Substitutions in a nanobody directed at a Paenibacillus pyridoxamine 5'-phosphate oxidase putative domain-containing protein

The surface covered by the binder combined a largely hydrophobic helical stretch, neighbouring strands and loops bearing charged side chains. It belonged to a Paenibacillus pyridoxamine 5'-phosphate oxidase putative domain-containing protein, and the binder was a nanobody (VHH). All structures and outcomes were computed, and none was measured at the bench.

Target sequence: MSILNERIQALLQDSGTAKVLATVDKQGLPHIVSDPSISVNNEGQIIYLELIETSQSNVNLVNSIWFKRKVAIHLSKGEESYQIKGYPAYSVICGPVFEHYYKLSLERNPEFDLSTVWIIEADEITDDTYAARKNKEREKHPLITHLDRLAK

Starting binder sequence: EVQLVESGGGLVQPGGSLRLSCAASGFTFSRYWMSWVRQAPGKGLEWVATILTSGNWSDYVDSVKGRFTISRDNAKKSLYLQMNSLRAEDTAVYYCAKIELGGFGDASFYRGQGTLVTVSS

In silico complex, binder last:
């Protein structure tokens, strides 16, 4: 059962949403890719399409088995901002699911040679929208303000 | 049925070399990432090296970089580990592993029976 609510799934299906995948290498060094094609399947699992088998993102995802590194996906559109944390649950490199995404990749660019379909399962979602974060801060710390730093 | 059969282990002096082999059957070998993992006496499994499907990319745990070389022959359905400049801390049972991710904490992989490498003077 996916923790992705209807709004998050809509944002993942929307090509106008800014989408970023963050991975870490075996030393914990972060790596970021921006990929507007990140999507969600009918099971509520996030789909990342890796085009370059030797890329740092793919290396980091492969190594997640041994180093138990989670991944993060940031979504933003307008004022909305969400962070999704999860893990790479499956790598799909053949069969009907792979063929489906291989053909979709060719439709985007006939020179693409899809390496791997990564299926990412989300286990934490944070609303990073400024209004949501500021309201939460105000509820817990109602006296915090920084306007007085502008004096003079 | 997935079968992985490791061979080539033995007793070797420090500074020596061994070449491990793994014969694979029961799956389309060329479509899977492969790894070597090892288990020292009384210890848990340690990842040693991974090689991607074409064999054009590989990575290693830092303690073996420059000494070990992972390779594969997709036509022969075989995985190899060339181990040079062996040290006492390399003593372990070495396993060939077929990588499949089944989820965090439930990662699935298949391994064979292992082959024992003992590095001792």
């Amino acid at each position: 059962m996916s923790i992705l609510n209807e709004r998050i799934q809509a944002l993942l299906q929307d090509s106008g949403t800014a989408k970023v995948l963050a991975t870490v290498d075996k030393q914990g060094l972060p790596h970021i890719v921006s990929d507007p094609s990140i999507s969600v399947n009918n099971e509520g699992q996030i789909i990342y399409l890796e085009l370059i088998e030797t890329s740092q993102s793919n290396v980091n995802l492969v190594n997640s088995i041994w180093f138990k590194r989670k991944v993060a996906i940031h979504l933003s559109k307008g004022e909305e901002s969400y962070q999704i944390k999860g893990y790479p649950a499956y790598s799909v490199i053949c069969g009907p699911v792979f063929e489906h995404y291989y053909k979709l990749s060719l439709e985007r660019n006939p020179e693409f040679d899809l390496s791997t379909v990564w299926i990412i399962e989300a286990d934490e979602i944070t609303d990073d929208t400024y209004a949501a974060r500021k309201n939460k801060e105000r509820e817990k710390h109602p006296l915090i303000t920084h306007l007085d730093r502008l004096a003079k | 049925e997935v079968q992985l059969v490791e061979s080539g282990g033995g007793l070797v002096q420090p500074g020596g070399s061994l070449r491990l082999s793994c014969a694979a059957s029961g799956f389309t070998f060329s479509r899977y990432w492969m790894s070597w993992v090892r288990q020292a006496p009384g210890k848990g499994l340690e990842w040693v090296a991974t090689i991607l499907t074409s064999g054009n990319w590989s990575d290693y745990v830092d303690s073996v970089k420059g000494r070990f070389t992972i390779s594969r022959d997709n036509a022969k359905k075989s995985l190899y580990l060339q181990m040079n400049s062996l040290r006492a801390e390399d003593t372990a049972v070495y396993y060939c592993a077929k990588i499949e991710l089944g989820g965090f904490g439930d990662a699935s992989f298949y391994r064979g029976q292992g082959t024992l490498v003992t590095v001792s003077s």

Residues were numbered sequentially along each chain, without an antibody numbering scheme. Each binder mutant was made from, and compared with, the best design so far, called the parent.

W57F and G103A altered CDR2 Trp57, which lay against target Thr54 and Val59, and CDR3 Gly103, which shared a backbone hydrogen bond with target Ala89. The pair tended to worsen predicted binding. The mutant could not be placed reliably, so neither a smaller ring nor a stiffer loop could be singled out as the cause.

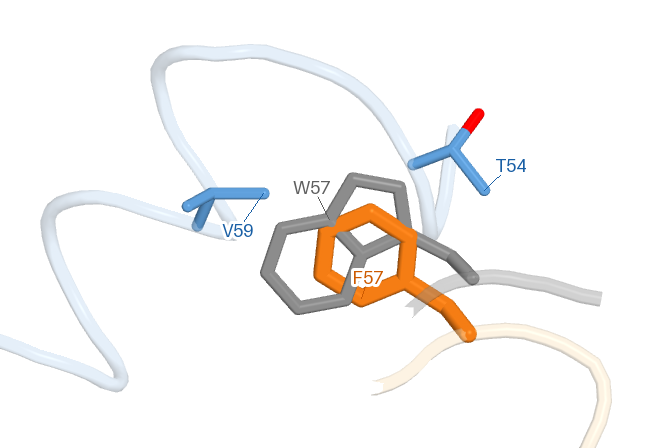
W57F beside target Thr54 and Val59, with the old side chain in gray, the new one in orange and target residues in blue. Here and below, any dashes link polar atoms that lie close in one sampled model; the text goes by what most predictions agree on, which may be fewer bonds.

W33E was combined with W57V. CDR1 Trp33 had hydrogen-bonded to target Glu53 and nestled among target Val62, Ser91, Thr116 and Trp118. All told, this mutant was predicted to bind far more weakly. No dependable binding mode emerged. A carboxylate probably suited this partly hydrophobic, acidic site poorly, although Trp57 was lost too.

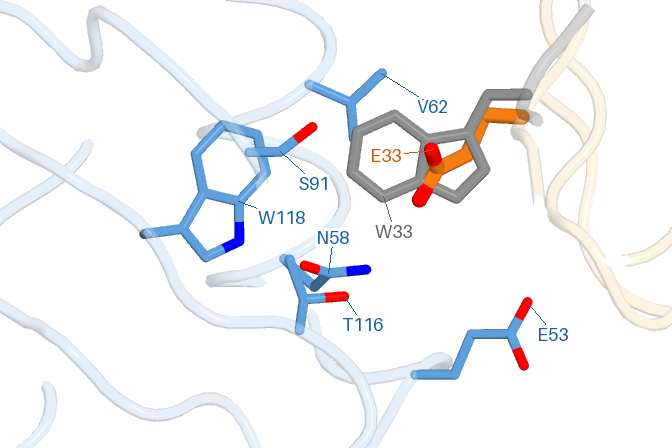
W33E with target Glu53, Val62, Ser91, Thr116 and Trp118.

F104L replaced a CDR3 ring that rested on target Lys68 and Arg69. With leucine swapped in, predicted binding ended up much like that of the parent, which was retained. Leu104 met target Ile65 and Pro88 instead, suggesting that the loop could find alternative packing.

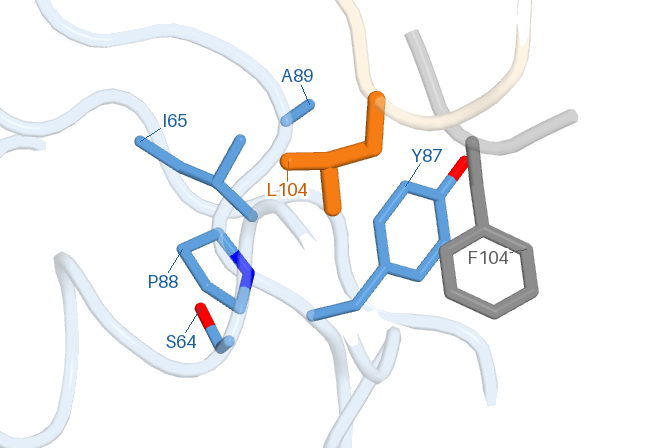
F104L near target Ile65 and Pro88, with the old binder laid onto the new pose.

Y32K and W57I changed Tyr32, which grazed target Ile93, and the tryptophan over target Thr54 and Val59. Together they tended to weaken modelled binding, and the mutant's placement was uncertain. Each mutant lacking Trp57 had fared poorly, hinting that its broad ring mattered, but each also carried another substitution.

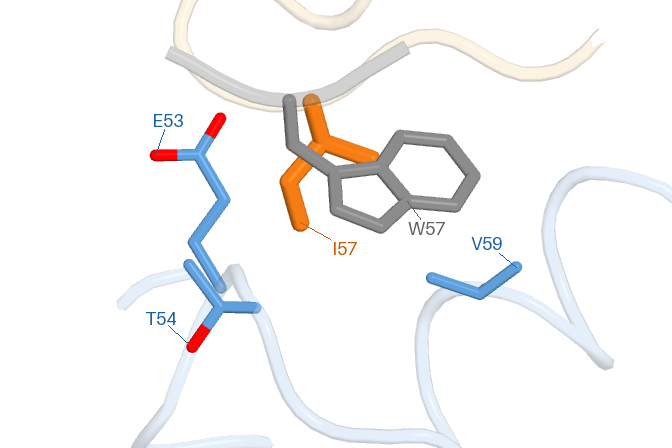
W57I with target Glu53, Thr54 and Val59.

S35F enlarged a CDR1 serine that scarcely reached target Trp66. Overall, the mutant was predicted to bind more strongly, and it became the parent. Phe35 packed against target Val62 and Trp66, probably filling hydrophobic space beside the helix that the small, polar serine had left open.

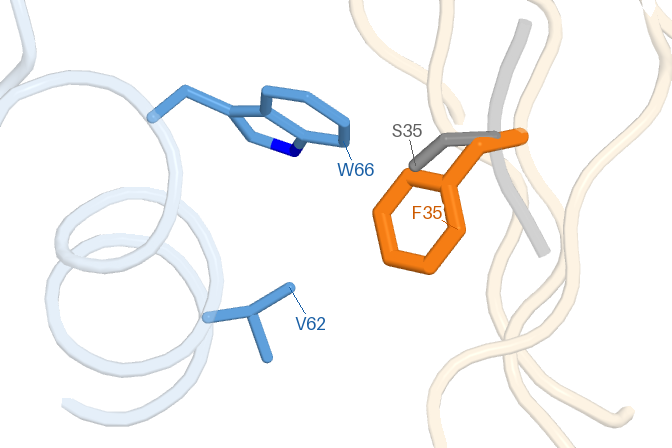
S35F with target Val62 and Trp66.

L52I moved the branch point of a CDR2 side chain touching target Glu53 and Thr54. With isoleucine in place, the design ended up a weaker predicted binder. Ile52 kept only the Glu53 contact, and binder Trp33 lost target Thr116, so branching nearer the backbone may have disturbed the local fit.

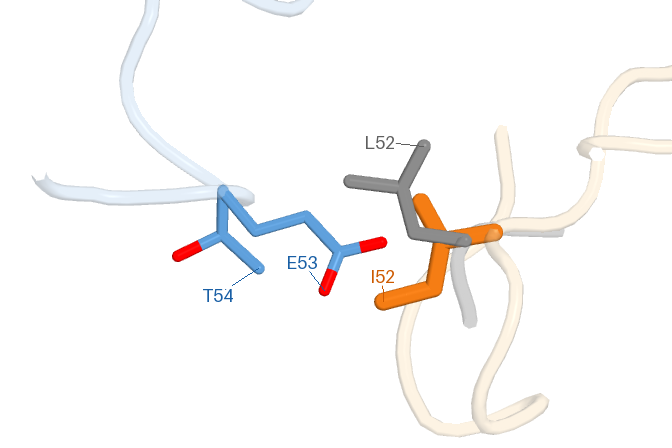
L52I with target Glu53 and Thr54.

L101F introduced a ring where CDR3 Leu101 had only brushed target Ser91. It tended to improve computed binding and was carried forward. Phe101 reached target Val62, Tyr90 and Trp118, while binder Thr50 gained a hydrogen bond to target Asn63. The larger, flat side chain plausibly bridged nonpolar surfaces on the helix and strands.

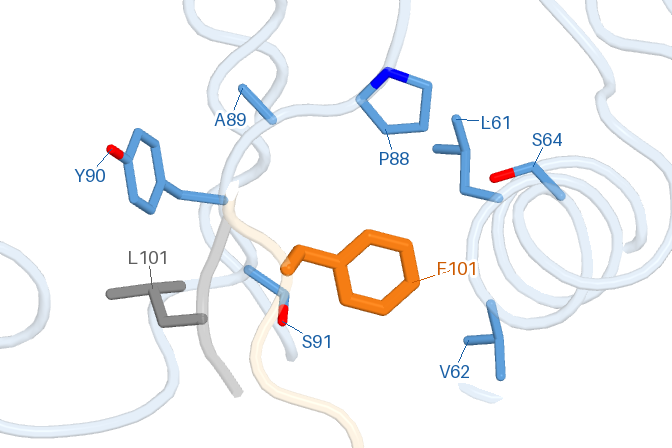
L101F near target Val62, Tyr90 and Ser91, with the old binder laid onto the new pose.

T53E replaced CDR2 Thr53, which lay against target Glu53 and hydrogen-bonded to it, partly through backbone. All told, predicted binding was far weaker. No convincing complex was obtained, but repulsion between the new carboxylate and that of target Glu53 was a likely cause.

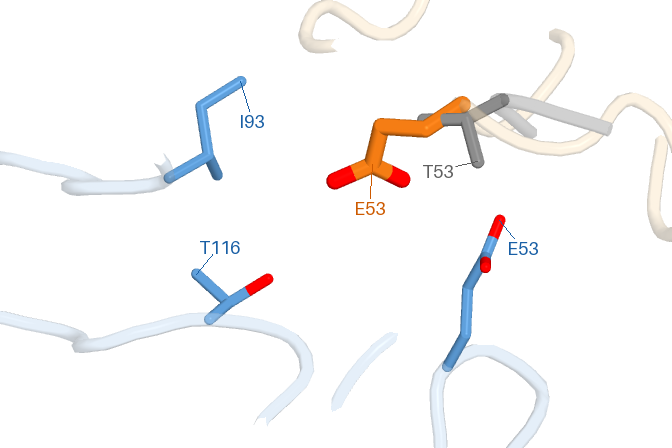
Binder T53E with target Glu53, Ile93 and Thr116.

T53Y put a bulky, neutral residue at the same position beside target Glu53. With tyrosine swapped in, the binder came out weaker in the prediction. Tyr53 kept the packing and backbone bond, but its other hydrogen bond went to target Thr116, and binder Trp33 lost its bond to target Glu53. The site seemed to prefer a compact donor for that carboxylate.

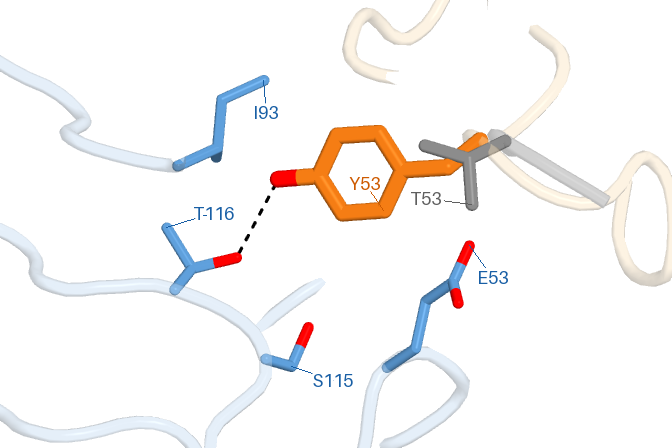
Binder T53Y with target Glu53, Ile93, Ser115 and Thr116.

F101Y and F109Y added hydroxyls to Phe101, then against target Val62, Tyr90 and Trp118, and to CDR3 Phe109, against target Trp66. The combination tended to reduce predicted binding. Tyr109 kept its partner, whereas Tyr101 shifted to target Val92. A hydroxyl may have been unwelcome in the nonpolar site at 101, though neither substitution was tested alone.

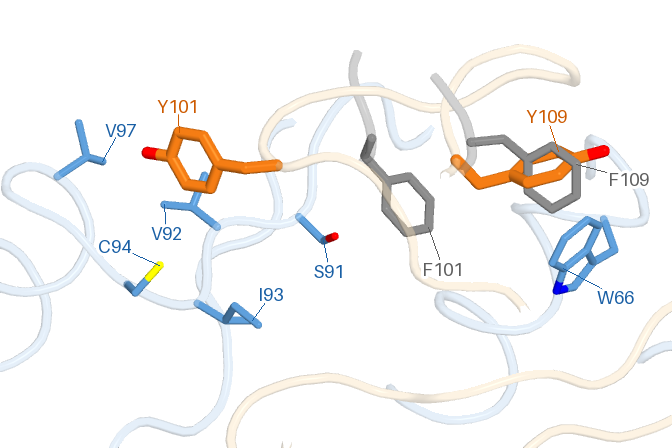
F101Y and F109Y near target Trp66 and Val92, with the old binder laid onto the new pose.

D59Q removed the charge of CDR2 Asp59, which formed a salt bridge with target Lys26. In sum, the mutant was expected to bind far more weakly. Gln59 hydrogen-bonded to target Asn63 instead, apparently a poor exchange for the ion pair.

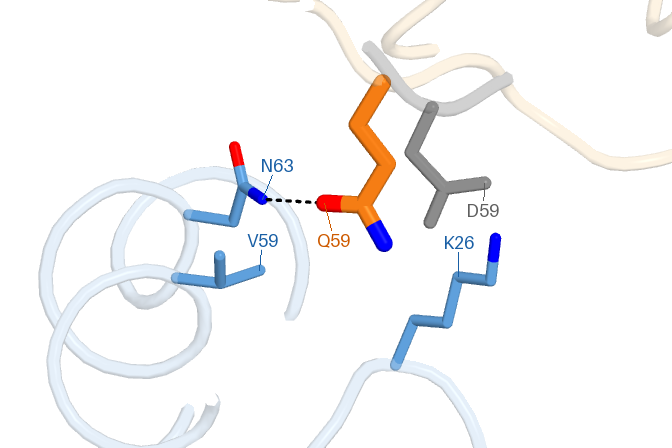
D59Q with target Lys26, Val59 and Asn63.

R31N and F109L reduced the size of CDR1 Arg31, which touched target Cys94, and Phe109, which touched target Trp66. With both swapped in, the design ended up a stronger predicted binder and became the parent. Both new residues made only marginal contact. Elsewhere, binder Asp62 hydrogen-bonded to target Gln27, binder Gly103 bonded to the backbone of target Ala89, and binder Phe104 met target Glu121. The binder may have settled differently, but the credit could not be divided.

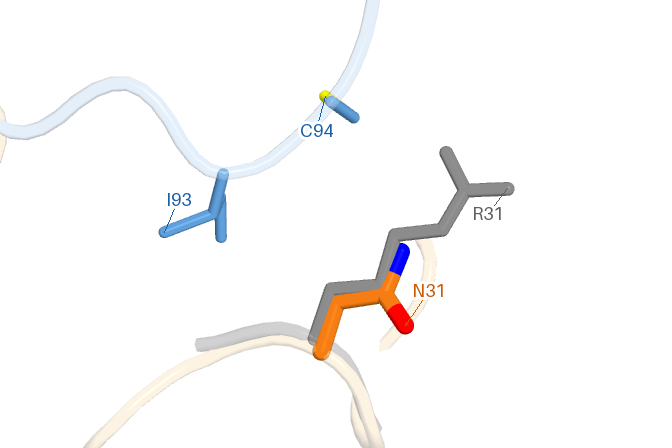
R31N with target Ile93 and Cys94.

F101G and L109F removed the ring now lying on target Ile65, Tyr90 and Trp118, and restored one where Leu109 skimmed target Trp66. The pair tended to worsen modelled binding. Gly101 hardly reached the target, Phe109 found no consistent partner, and binder Gly103 lost its backbone bond. Lost packing at 101 was a reasonable explanation, though it was not isolated here.

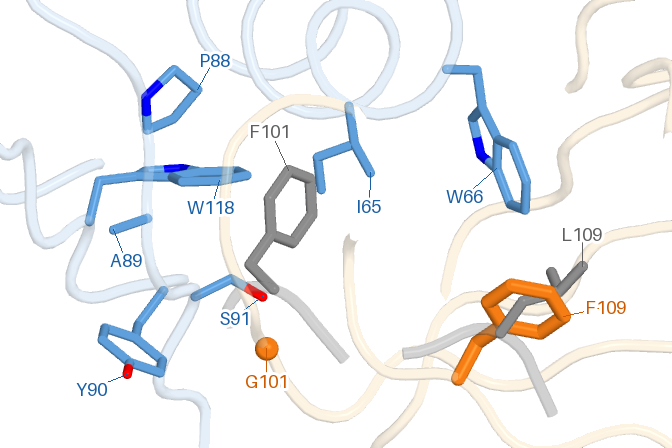
F101G and L109F with target Ile65, Trp66, Tyr90 and Trp118.

F104Y added a hydroxyl to the ring resting on target Glu121. On balance, the mutant was predicted to bind about as well as the parent and was not kept. Tyr104 touched target Tyr87 and made backbone hydrogen bonds with it and Glu121, while binder Asp62 lost target Gln27. These changes may have offset one another.

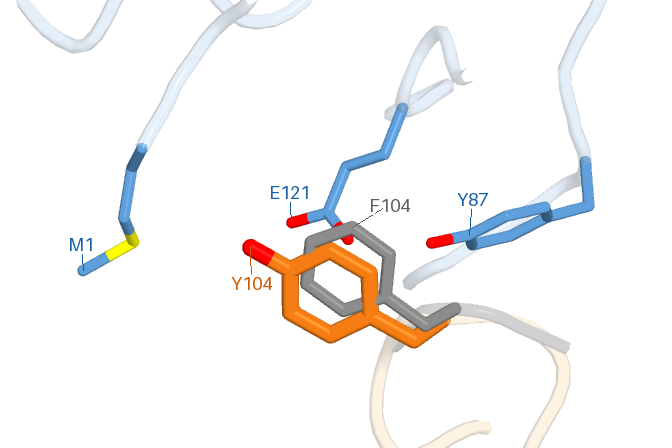
F104Y with target Met1, Tyr87 and Glu121.

G102A added a methyl group to CDR3 Gly102, whose backbone bonded to that of target Ala89. With alanine in place, computed binding ended up about level, and the parent stayed. Ala102 only grazed target Ala89 and Tyr90, and contacts elsewhere lapsed, so the contacts did not explain this tolerance.

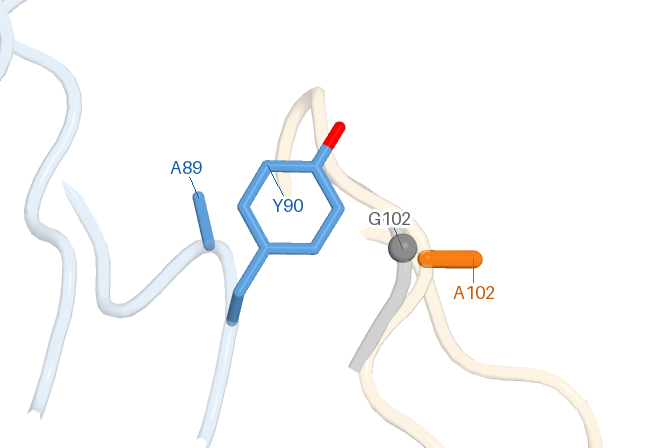
G102A with target Ala89 and Tyr90.

T50Q and D106M replaced CDR2 Thr50, hydrogen-bonded to target Asn63, and CDR3 Asp106, at the fringe of target Ile65. Together they tended to worsen predicted binding greatly. Gln50 kept the bond, and Met106 had no stable contact. Binder Asp62 lost target Lys26 and Gln27, and binder Phe101 lost target Ile65, suggesting a wider disturbance that either substitution could have caused.

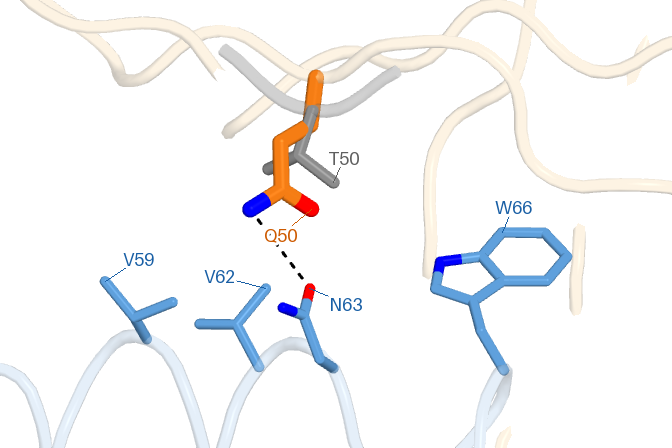
T50Q with target Val59, Val62, Asn63 and Trp66.

G103L placed a branched side chain on Gly103, which was paired with the backbone of target Ala89. With leucine swapped in, the design ended up a weaker predicted binder. Leu103 lost that bond and merely brushed target Tyr90, while binder Phe104 left target Glu121. Glycine's small size or flexibility probably let the loop approach the strand.

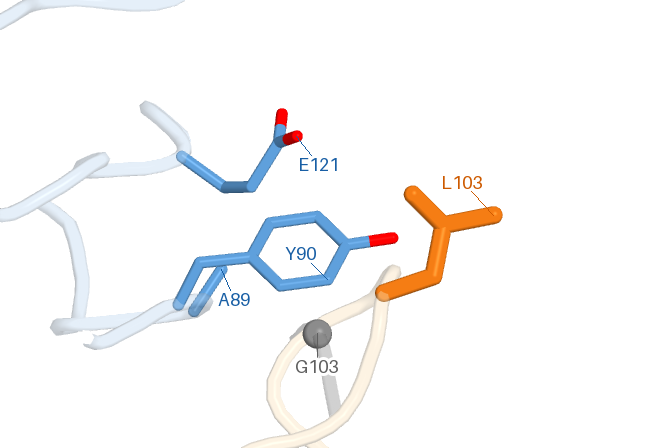
G103L with target Ala89, Tyr90 and Glu121.

The best design overall carried R31N, S35F, L101F and F109L. Its predicted binding was far better than that of the starting design, and its interface was modelled with confidence.

Final binder sequence: EVQLVESGGGLVQPGGSLRLSCAASGFTFSNYWMFWVRQAPGKGLEWVATILTSGNWSDYVDSVKGRFTISRDNAKKSLYLQMNSLRAEDTAVYYCAKIEFGGFGDASLYRGQGTLVTVSS

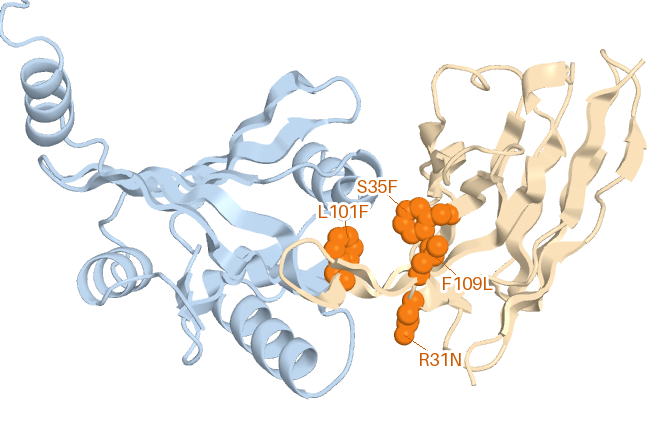
The final complex, with the target in pale blue, the binder in pale orange and side chains differing from the start as orange spheres.

Taken together, the predictions favored hydrophobic cover for target Val62, Ile65, Trp66, Tyr90 and Trp118. Phenylalanines at binder positions 35 and 101 had the clearest support, since each helped as a single substitution. They joined binder Trp33 and the unvaried Val37, Trp47 and Ile99. Around this core, the predictions favored an acidic residue at binder position 59 facing target Lys26, a compact hydrogen-bond donor at 53 and leucine at 52 beside target Glu53, and glycine at 103 against target Ala89. Binder Asn31 and Leu109 were supported only as a pair, while position 104 tolerated leucine or tyrosine and 102 tolerated alanine.

The binder changes to avoid, according to the predictions, were negative charge or bulk at 53, loss of charge at 59, isoleucine at 52 and a large side chain at 103. Replacing Trp33 or Trp57, putting tyrosine or glycine at 101, and combining T50Q with D106M were also disfavored, although that evidence came only from double mutants.